The binder covered a broad, largely hydrophobic face of a PTS EIIA type-2 domain-containing protein from Listeria grayi, a surface of β-strands bordered by loops and helices. All structures and outcomes described here were computed, and none was measured.

Target sequence: MENKKWLKAYFNQPLQTKKEMYEFIANYGENDQLSHENINRALRERELASNLQIAPHVVLPHFESLALTESSVLIIHLQEEISCWDQTAADIKLVIAILLKTNESLEIKKRNRVIYQKLSR

Starting minibinder, 74 residues: MESRKEELIKVVKQLAELVEEIEERAKEEGENLKGEVELSEEDAEELSKALKEIYEADPEYFGENFPEFFEKIQ

Computed backbone of the complex, before any changes:
Amino acid sequence: MENKKWLKAYFNQPLQTKKEMYEFIANYGENDQLSHENINRALRERELASNLQIAPHVVLPHFESLALTESSVLIIHLQEEISCWDQTAADIKLVIAILLKTNESLEIKKRNRVIYQKLSR
Amino acid sequence: MESRKEELIKVVKQLAELVEEIEERAKEEGENLKGEVELSEEDAEELSKALKEIYEADPEYFGENFPEFFEKIQ
């Protein structure tokens, strides 16, 4: 019986800051071709491009890389809230981290995005 | 536009509640919560459905950022 290998859950995690959370995600995603530092940089660059908070108490950090081993979603539930994630996000209790392995041409990615995902429902 | 945000918040809250329920069950069963938790097939399916609902609540954002990924989580 195969569980969904892309979905990882971590409960009661004692991470208390955004920096610690990014280190956690980087430790998960690093490999011989994708350094811890490159992951941290990608996460910080992505947060500058869009708001990470998708609901009260919940943020969704993410990045993409050709060097990732596989795509993953990390459900990370915290032991205690991160009181101050950043200037606009506080009291974070759940982090949904999305690591997206890219291995298709930019045209294919753009086409998949435009083709209305709801057609595949 | 405002209703899409409200729907996203609703389905994210549903996911958070599901996560809390699964965590409570794991604690009651005495599981080691320091590493990755072994999800039952049922729990993984419910979490996957909740994630798909999040995508569907804001497909412009999630489609732009994760076009290949949501095709793969079926």

The target's strands presented Phe11, Val73, Ile75, Leu94, Ile96, Ile98 and Leu100, with polar His62, Glu64 and His77 alongside. The binder's first helix ran from the target loop around Ile54 to Phe11, and the binder loop after it followed the target strand from Leu7 to Phe11. Its second helix lay by target Trp6, and its third by His62 and Ile98. Each round made swaps in the binder and was compared with the reference, the best design up to that point.

## Round 1: V37F, L39W, S48F

V37F, L39W and S48F together ranked far lower than the starting design, which remained the reference. Binder loop residue Val37 had formed a backbone hydrogen bond with target Ala9 and rested against Phe11, while its neighbour Leu39 covered target Leu7 and Ala9. Binder Ser48, in the second helix, had met target Lys4 and Trp6. The variant could not be placed reliably on the target, so its contacts were unknown. Aromatic rings may have crowded these close-fitting sites, but no single swap could be blamed.

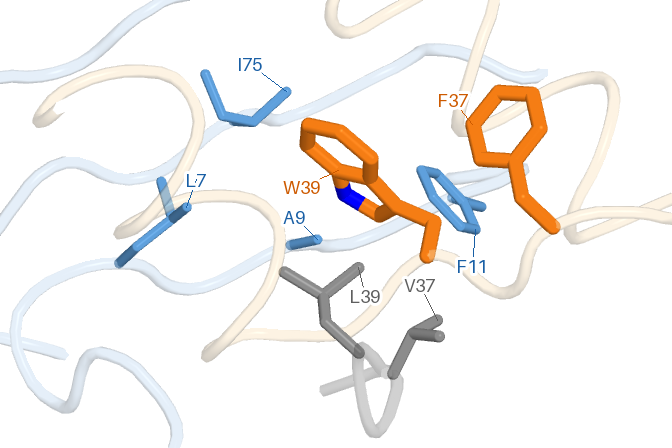
V37F and L39W near target Leu7, Ala9 and Phe11, with the variant laid onto the earlier pose, old side chains in gray, new ones in orange and target residues in blue. Each close-up shows one of several predicted models, with close polar atoms joined by dashes; the description keeps to bonds found in a majority of the models.

## Round 2: E20R, Y61F, F62M

E20R, Y61F and F62M came out level in the prediction and were not kept. In the binder's first helix, Glu20 had only grazed target His77, and arginine found no lasting partner. In the loop before the third helix, binder Tyr61 had skimmed target Ser50 and His62, whereas phenylalanine lay against Asn51 through Ile54 and Leu60. Binder Met62 met target Leu60, as Phe62 had. The binder also shifted, trading contacts elsewhere, so the wider reach at position 61 brought no net gain.

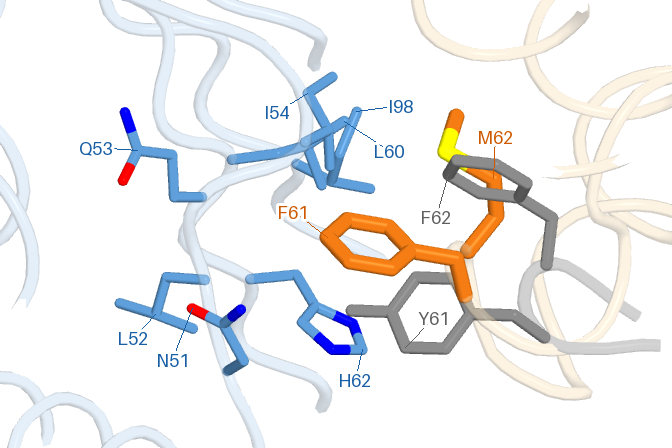
Y61F and F62M beside target Asn51 through Ile54, Leu60 and His62.

## Round 3: K34D, F66W, I73W

The predicted effect of K34D, F66W and I73W was neutral, and the reference stood. Binder loop position 34 only brushed target Gln13 with either charge. In the third helix, binder Phe66 had touched target His62 and Ile98, and tryptophan retained just Ile98. Near the binder's end, Trp73 met target Trp6, as isoleucine had. The larger rings seemed to be tolerated without reaching any new target residue.

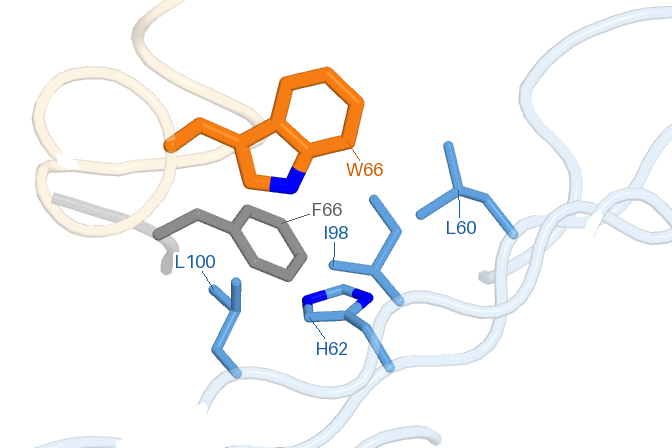
F66W with target Leu60, His62, Ile98 and Leu100.

## Round 4: P67A

P67A ranked higher and became the reference. Neither proline nor alanine at this position in the binder's third helix held a steady contact with the target. Proline lacks the backbone NH used in helical hydrogen bonding, so alanine may have steadied the helix carrying binder Phe66 and Phe69. Elsewhere, binder Gly35 gained a backbone hydrogen bond with target Phe11, and binder Glu23 and Leu33 bonded to target Asn12, while some nonpolar contacts lapsed. The same bonds had appeared in round 2 without benefit, so they did not explain the gain on their own.

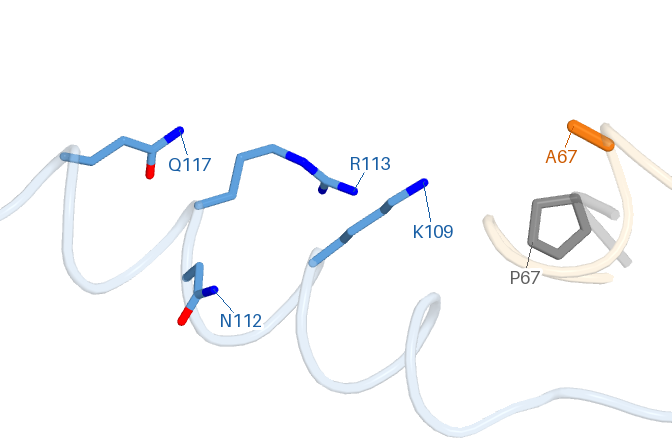
P67A with target Lys109, Asn112, Arg113 and Gln117.

## Round 5: V12T, A16K, F66Y

With V12T, A16K and F66Y added, the design was expected to be a stronger binder, and it took over as the reference. In the binder's first helix, Thr12 preserved valine's contacts with target Ile54, Ala55 and Val58. Binder Ala16 had scarcely reached target Leu94, but lysine lay against it, plausibly using its long hydrocarbon stem. Binder Tyr66 kept the contacts that phenylalanine now had with target His62, Ile98 and Leu100, and added Glu64. A ring with a polar tip would suit this boundary between greasy and charged surface, though the credit belonged to the swaps as a group.

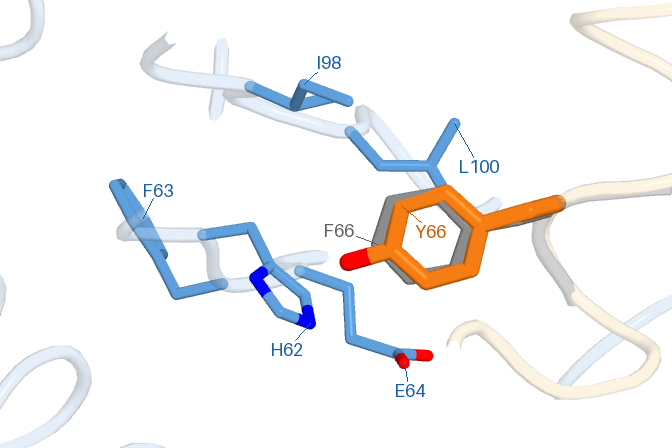
F66Y among target His62, Glu64, Ile98 and Leu100.

## Round 6: E68K

E68K left the ranking about the same and was dropped. This position in the binder's third helix had no persistent target partner before or after, which probably explains why reversing its charge mattered so little.

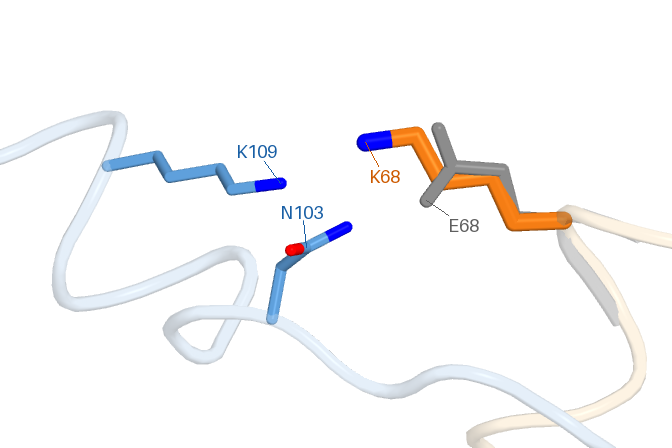
E68K with target Asn103 and Lys109.

## Round 7: K13N, L39Y, F70W

K13N, L39Y and F70W came out behind in the prediction. In the binder's first helix, Lys13 had leaned on target Pro56, which the shorter asparagine hardly reached. Binder Tyr39 kept leucine's contacts with target Leu7 and Ala9 and added a hydrogen bond to the Leu7 backbone. In the third helix, binder Phe70 had rested on target Ile98, but tryptophan only skimmed Ile98 and Val73. The backbone bond between binder Gly35 and target Phe11 also disappeared. Looser packing may have outweighed the new hydrogen bond, and the swaps were discarded.

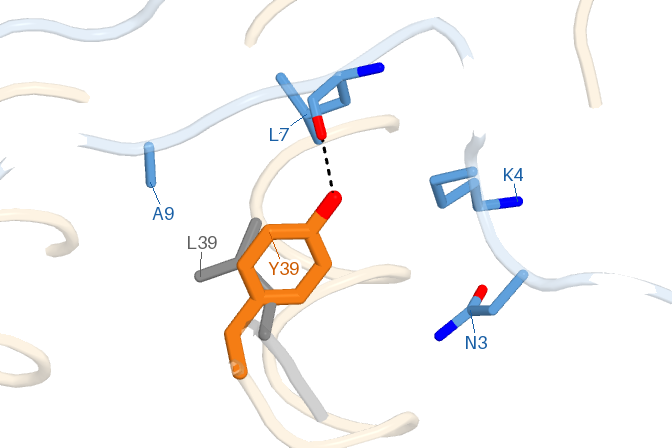
L39Y beside target Lys4, Leu7 and Ala9.

## Round 8: V37L, L39F, I73V

The combination of V37L, L39F and I73V was expected to hurt, so the reference was retained. Each new binder residue kept its predecessor's target partners: Ala9 and Phe11 for Leu37, Leu7 and Ala9 for Phe39, and Trp6 for Val73. Nearby, however, binder Lys34 lost target Asn12, and binder Gly35 again lost its bond to target Phe11. Extra bulk may have disturbed the loop's fit along the strand. That reading agreed with rounds 1 and 7, although position 39 was never changed alone.

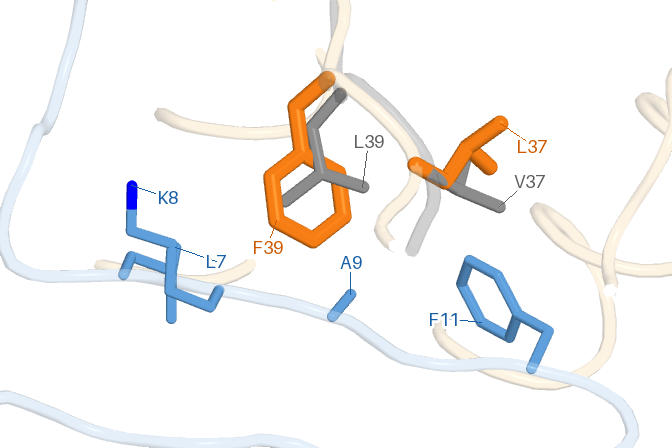
L39F and V37L along target Leu7, Lys8, Ala9 and Phe11.

## Round 9: E60D

E60D made no appreciable predicted difference and was not adopted. It shortened an acidic side chain in the loop before the binder's third helix, and neither version engaged the target steadily.

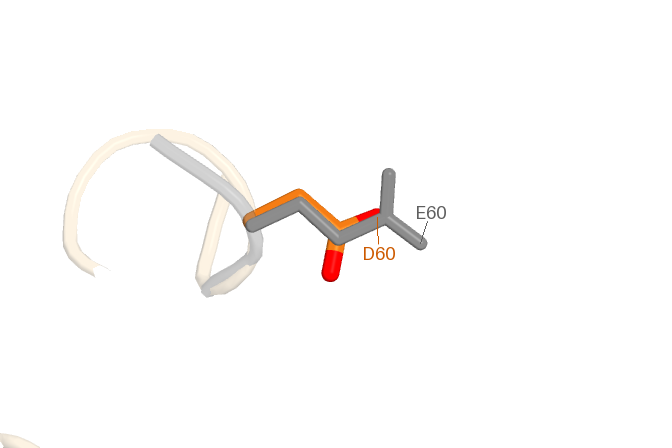
E60D, with no target residue close enough to be drawn.

## Round 10: N65H, Y66K, I73V

For N65H, Y66K and I73V, the predicted effect was negative, and none was kept. Binder His65 retained asparagine's hydrogen bond to target Glu64 and its contact with Leu106, and also reached Leu100. Binder Lys66 formed a salt bridge with target Glu64 and a hydrogen bond to His62, keeping Ile98 but giving up tyrosine's contact with Leu100. Binder Val73 still met target Trp6. The new polar bonds may have been a poor exchange for an aromatic ring over nonpolar surface. I73V, shared with round 8, could also have contributed.

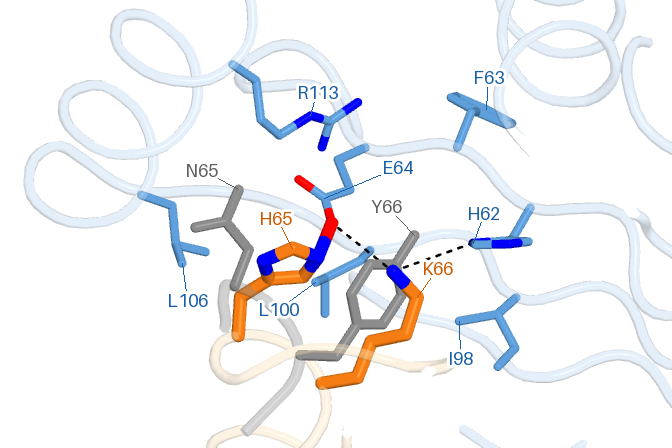
N65H and Y66K near target His62, Glu64, Ile98, Leu100 and Leu106.

## Round 11: E17A

E17A ranked alongside the reference, which stayed in place. Neither residue at this site in the binder's first helix had a stable target contact, and the charge appeared dispensable.

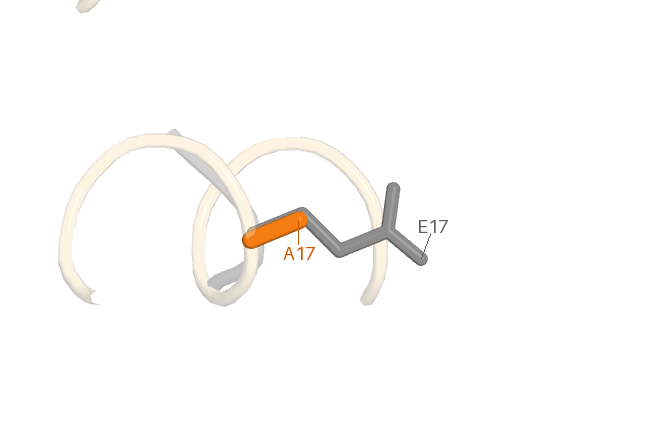
E17A, with no target residue near enough to appear.

## Round 12: A50L, N65Q, Q74N

A50L, N65Q and Q74N were expected neither to help nor to hurt, and were left out. Binder position 50, in the second helix, stayed clear of the target, and terminal position 74 lost only a faint contact with target Lys4. Binder Gln65 gave up asparagine's hydrogen bond to target Glu64 and merely brushed that residue and others, including Leu100 and Leu106. The bond therefore seemed inessential, as did the contact between binder Leu15 and target Ile96, which also lapsed.

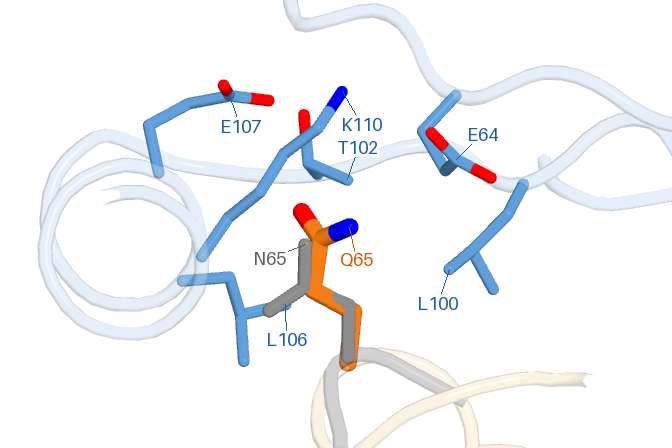
N65Q near target Glu64, Leu100, Leu106 and Lys110.

## Round 13: L15W, K34A, I73F

L15W, K34A and I73F came out far behind in the prediction and were set aside. In the binder's first helix, Leu15 had touched target Ile96, and tryptophan spread across Ile75, Leu94 and Ile96. Binder Ala34 exchanged lysine's contact with target Asn12 for a backbone hydrogen bond to Gln13, while binder Phe73 stayed on target Trp6. Elsewhere, binder Val19 lost target Leu94, and binder Leu51 lost target Ile75. Since position 73 had accepted tryptophan in round 3, crowding by Trp15 was a plausible but unproven cause.

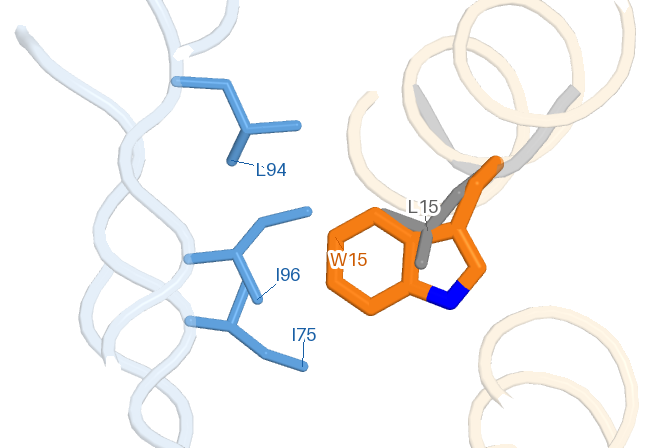
L15W against target Ile75, Leu94 and Ile96.

## Round 14: V19Q

V19Q alone ranked far lower, leaving the reference unchanged. Val19, in the binder's first helix, had nestled among target Phe11, His77 and Leu94. Glutamine kept Leu94 but left the other two for Val58, and the whole binder shifted, with its Leu8 and Ile9 losing target Ile54 and Ala55, respectively. A longer, polar side chain probably could not be accommodated in this compact, mostly nonpolar site.

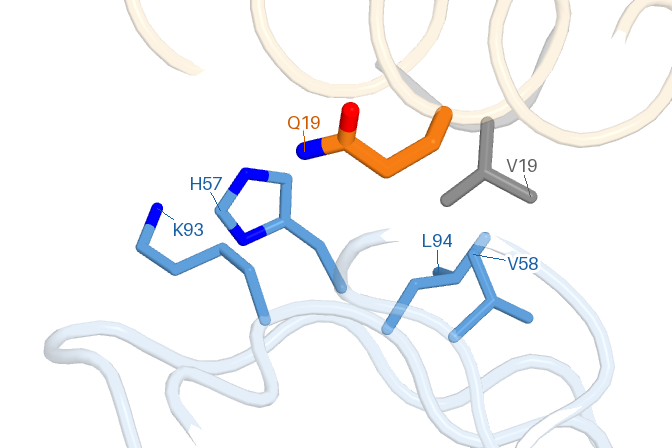
V19Q near target His57, Val58, Lys93 and Leu94, with the old binder laid onto the new pose.

## Round 15: E64P

E64P had essentially no predicted effect and was not carried forward. Binder Glu64, at the start of the third helix, had formed a salt bridge with target Arg113, whereas proline made no steady contact. The bridge apparently contributed little, and proline is generally easier to accommodate at a helix's start than further along it.

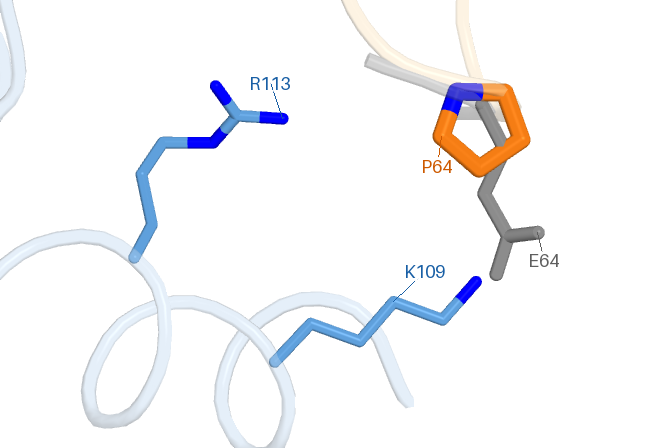
E64P with target Lys109 and Arg113.

## Round 16: K72I

K72I came out even with the reference in the prediction and was not kept. Neither side chain, late in the binder's third helix, held on to the target, so the added hydrophobicity found no partner. Binder Leu51 lost target Ile75 at no evident cost.

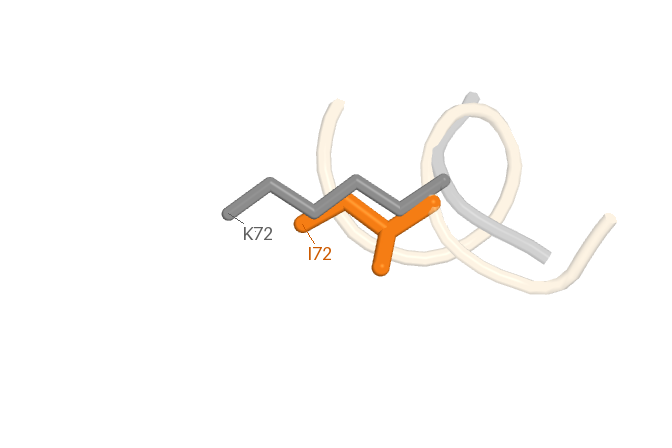
K72I, with no target residue within drawing range.

## The resulting design

The best design came from round 5 and carried V12T, A16K, F66Y and P67A. It ranked higher than the start, and its interface was predicted with confidence.

Final sequence: MESRKEELIKVTKQLKELVEEIEERAKEEGENLKGEVELSEEDAEELSKALKEIYEADPEYFGENYAEFFEKIQ

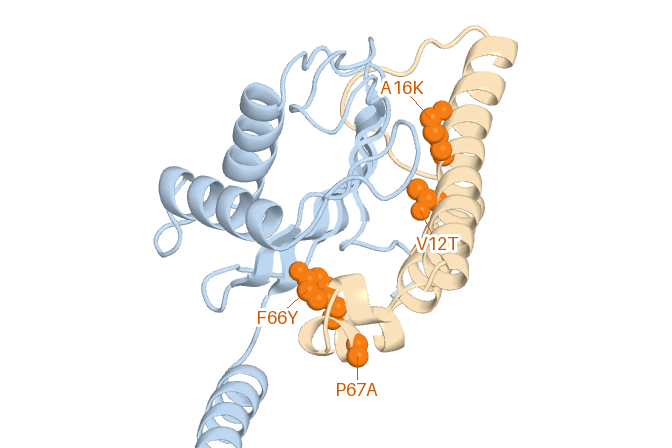
The whole final complex, with the target in pale blue, the binder in pale orange and side chains that differ from the start as orange spheres.

## What the predictions favored

The clearest preference was for compact, nonpolar valine at binder position 19, among target Phe11, His77 and Leu94. With less certainty, because the swaps were grouped, the predictions favored leucine at binder position 15 over target Ile96, and Val37 and Leu39 where the binder's backbone paired with the target strand. Threonine at binder position 12 and lysine at 16 fitted the first helix's contacts with target Ile54 and Leu94.

In the binder's third helix, they favored alanine over proline at 67 and an aromatic ring at 66, with tyrosine spanning target His62, Glu64, Ile98 and Leu100. Binder Phe69 and Phe70 covered the adjoining nonpolar surface, and Ser48, Leu51 and Ile73 surrounded target Trp6. Single swaps at binder positions 17, 60, 64, 68 and 72 offered little. The changes to avoid, on these predictions, were glutamine at 19 and, more tentatively, extra bulk at 15, 37 or 39 and trading the ring at 66 for a salt bridge.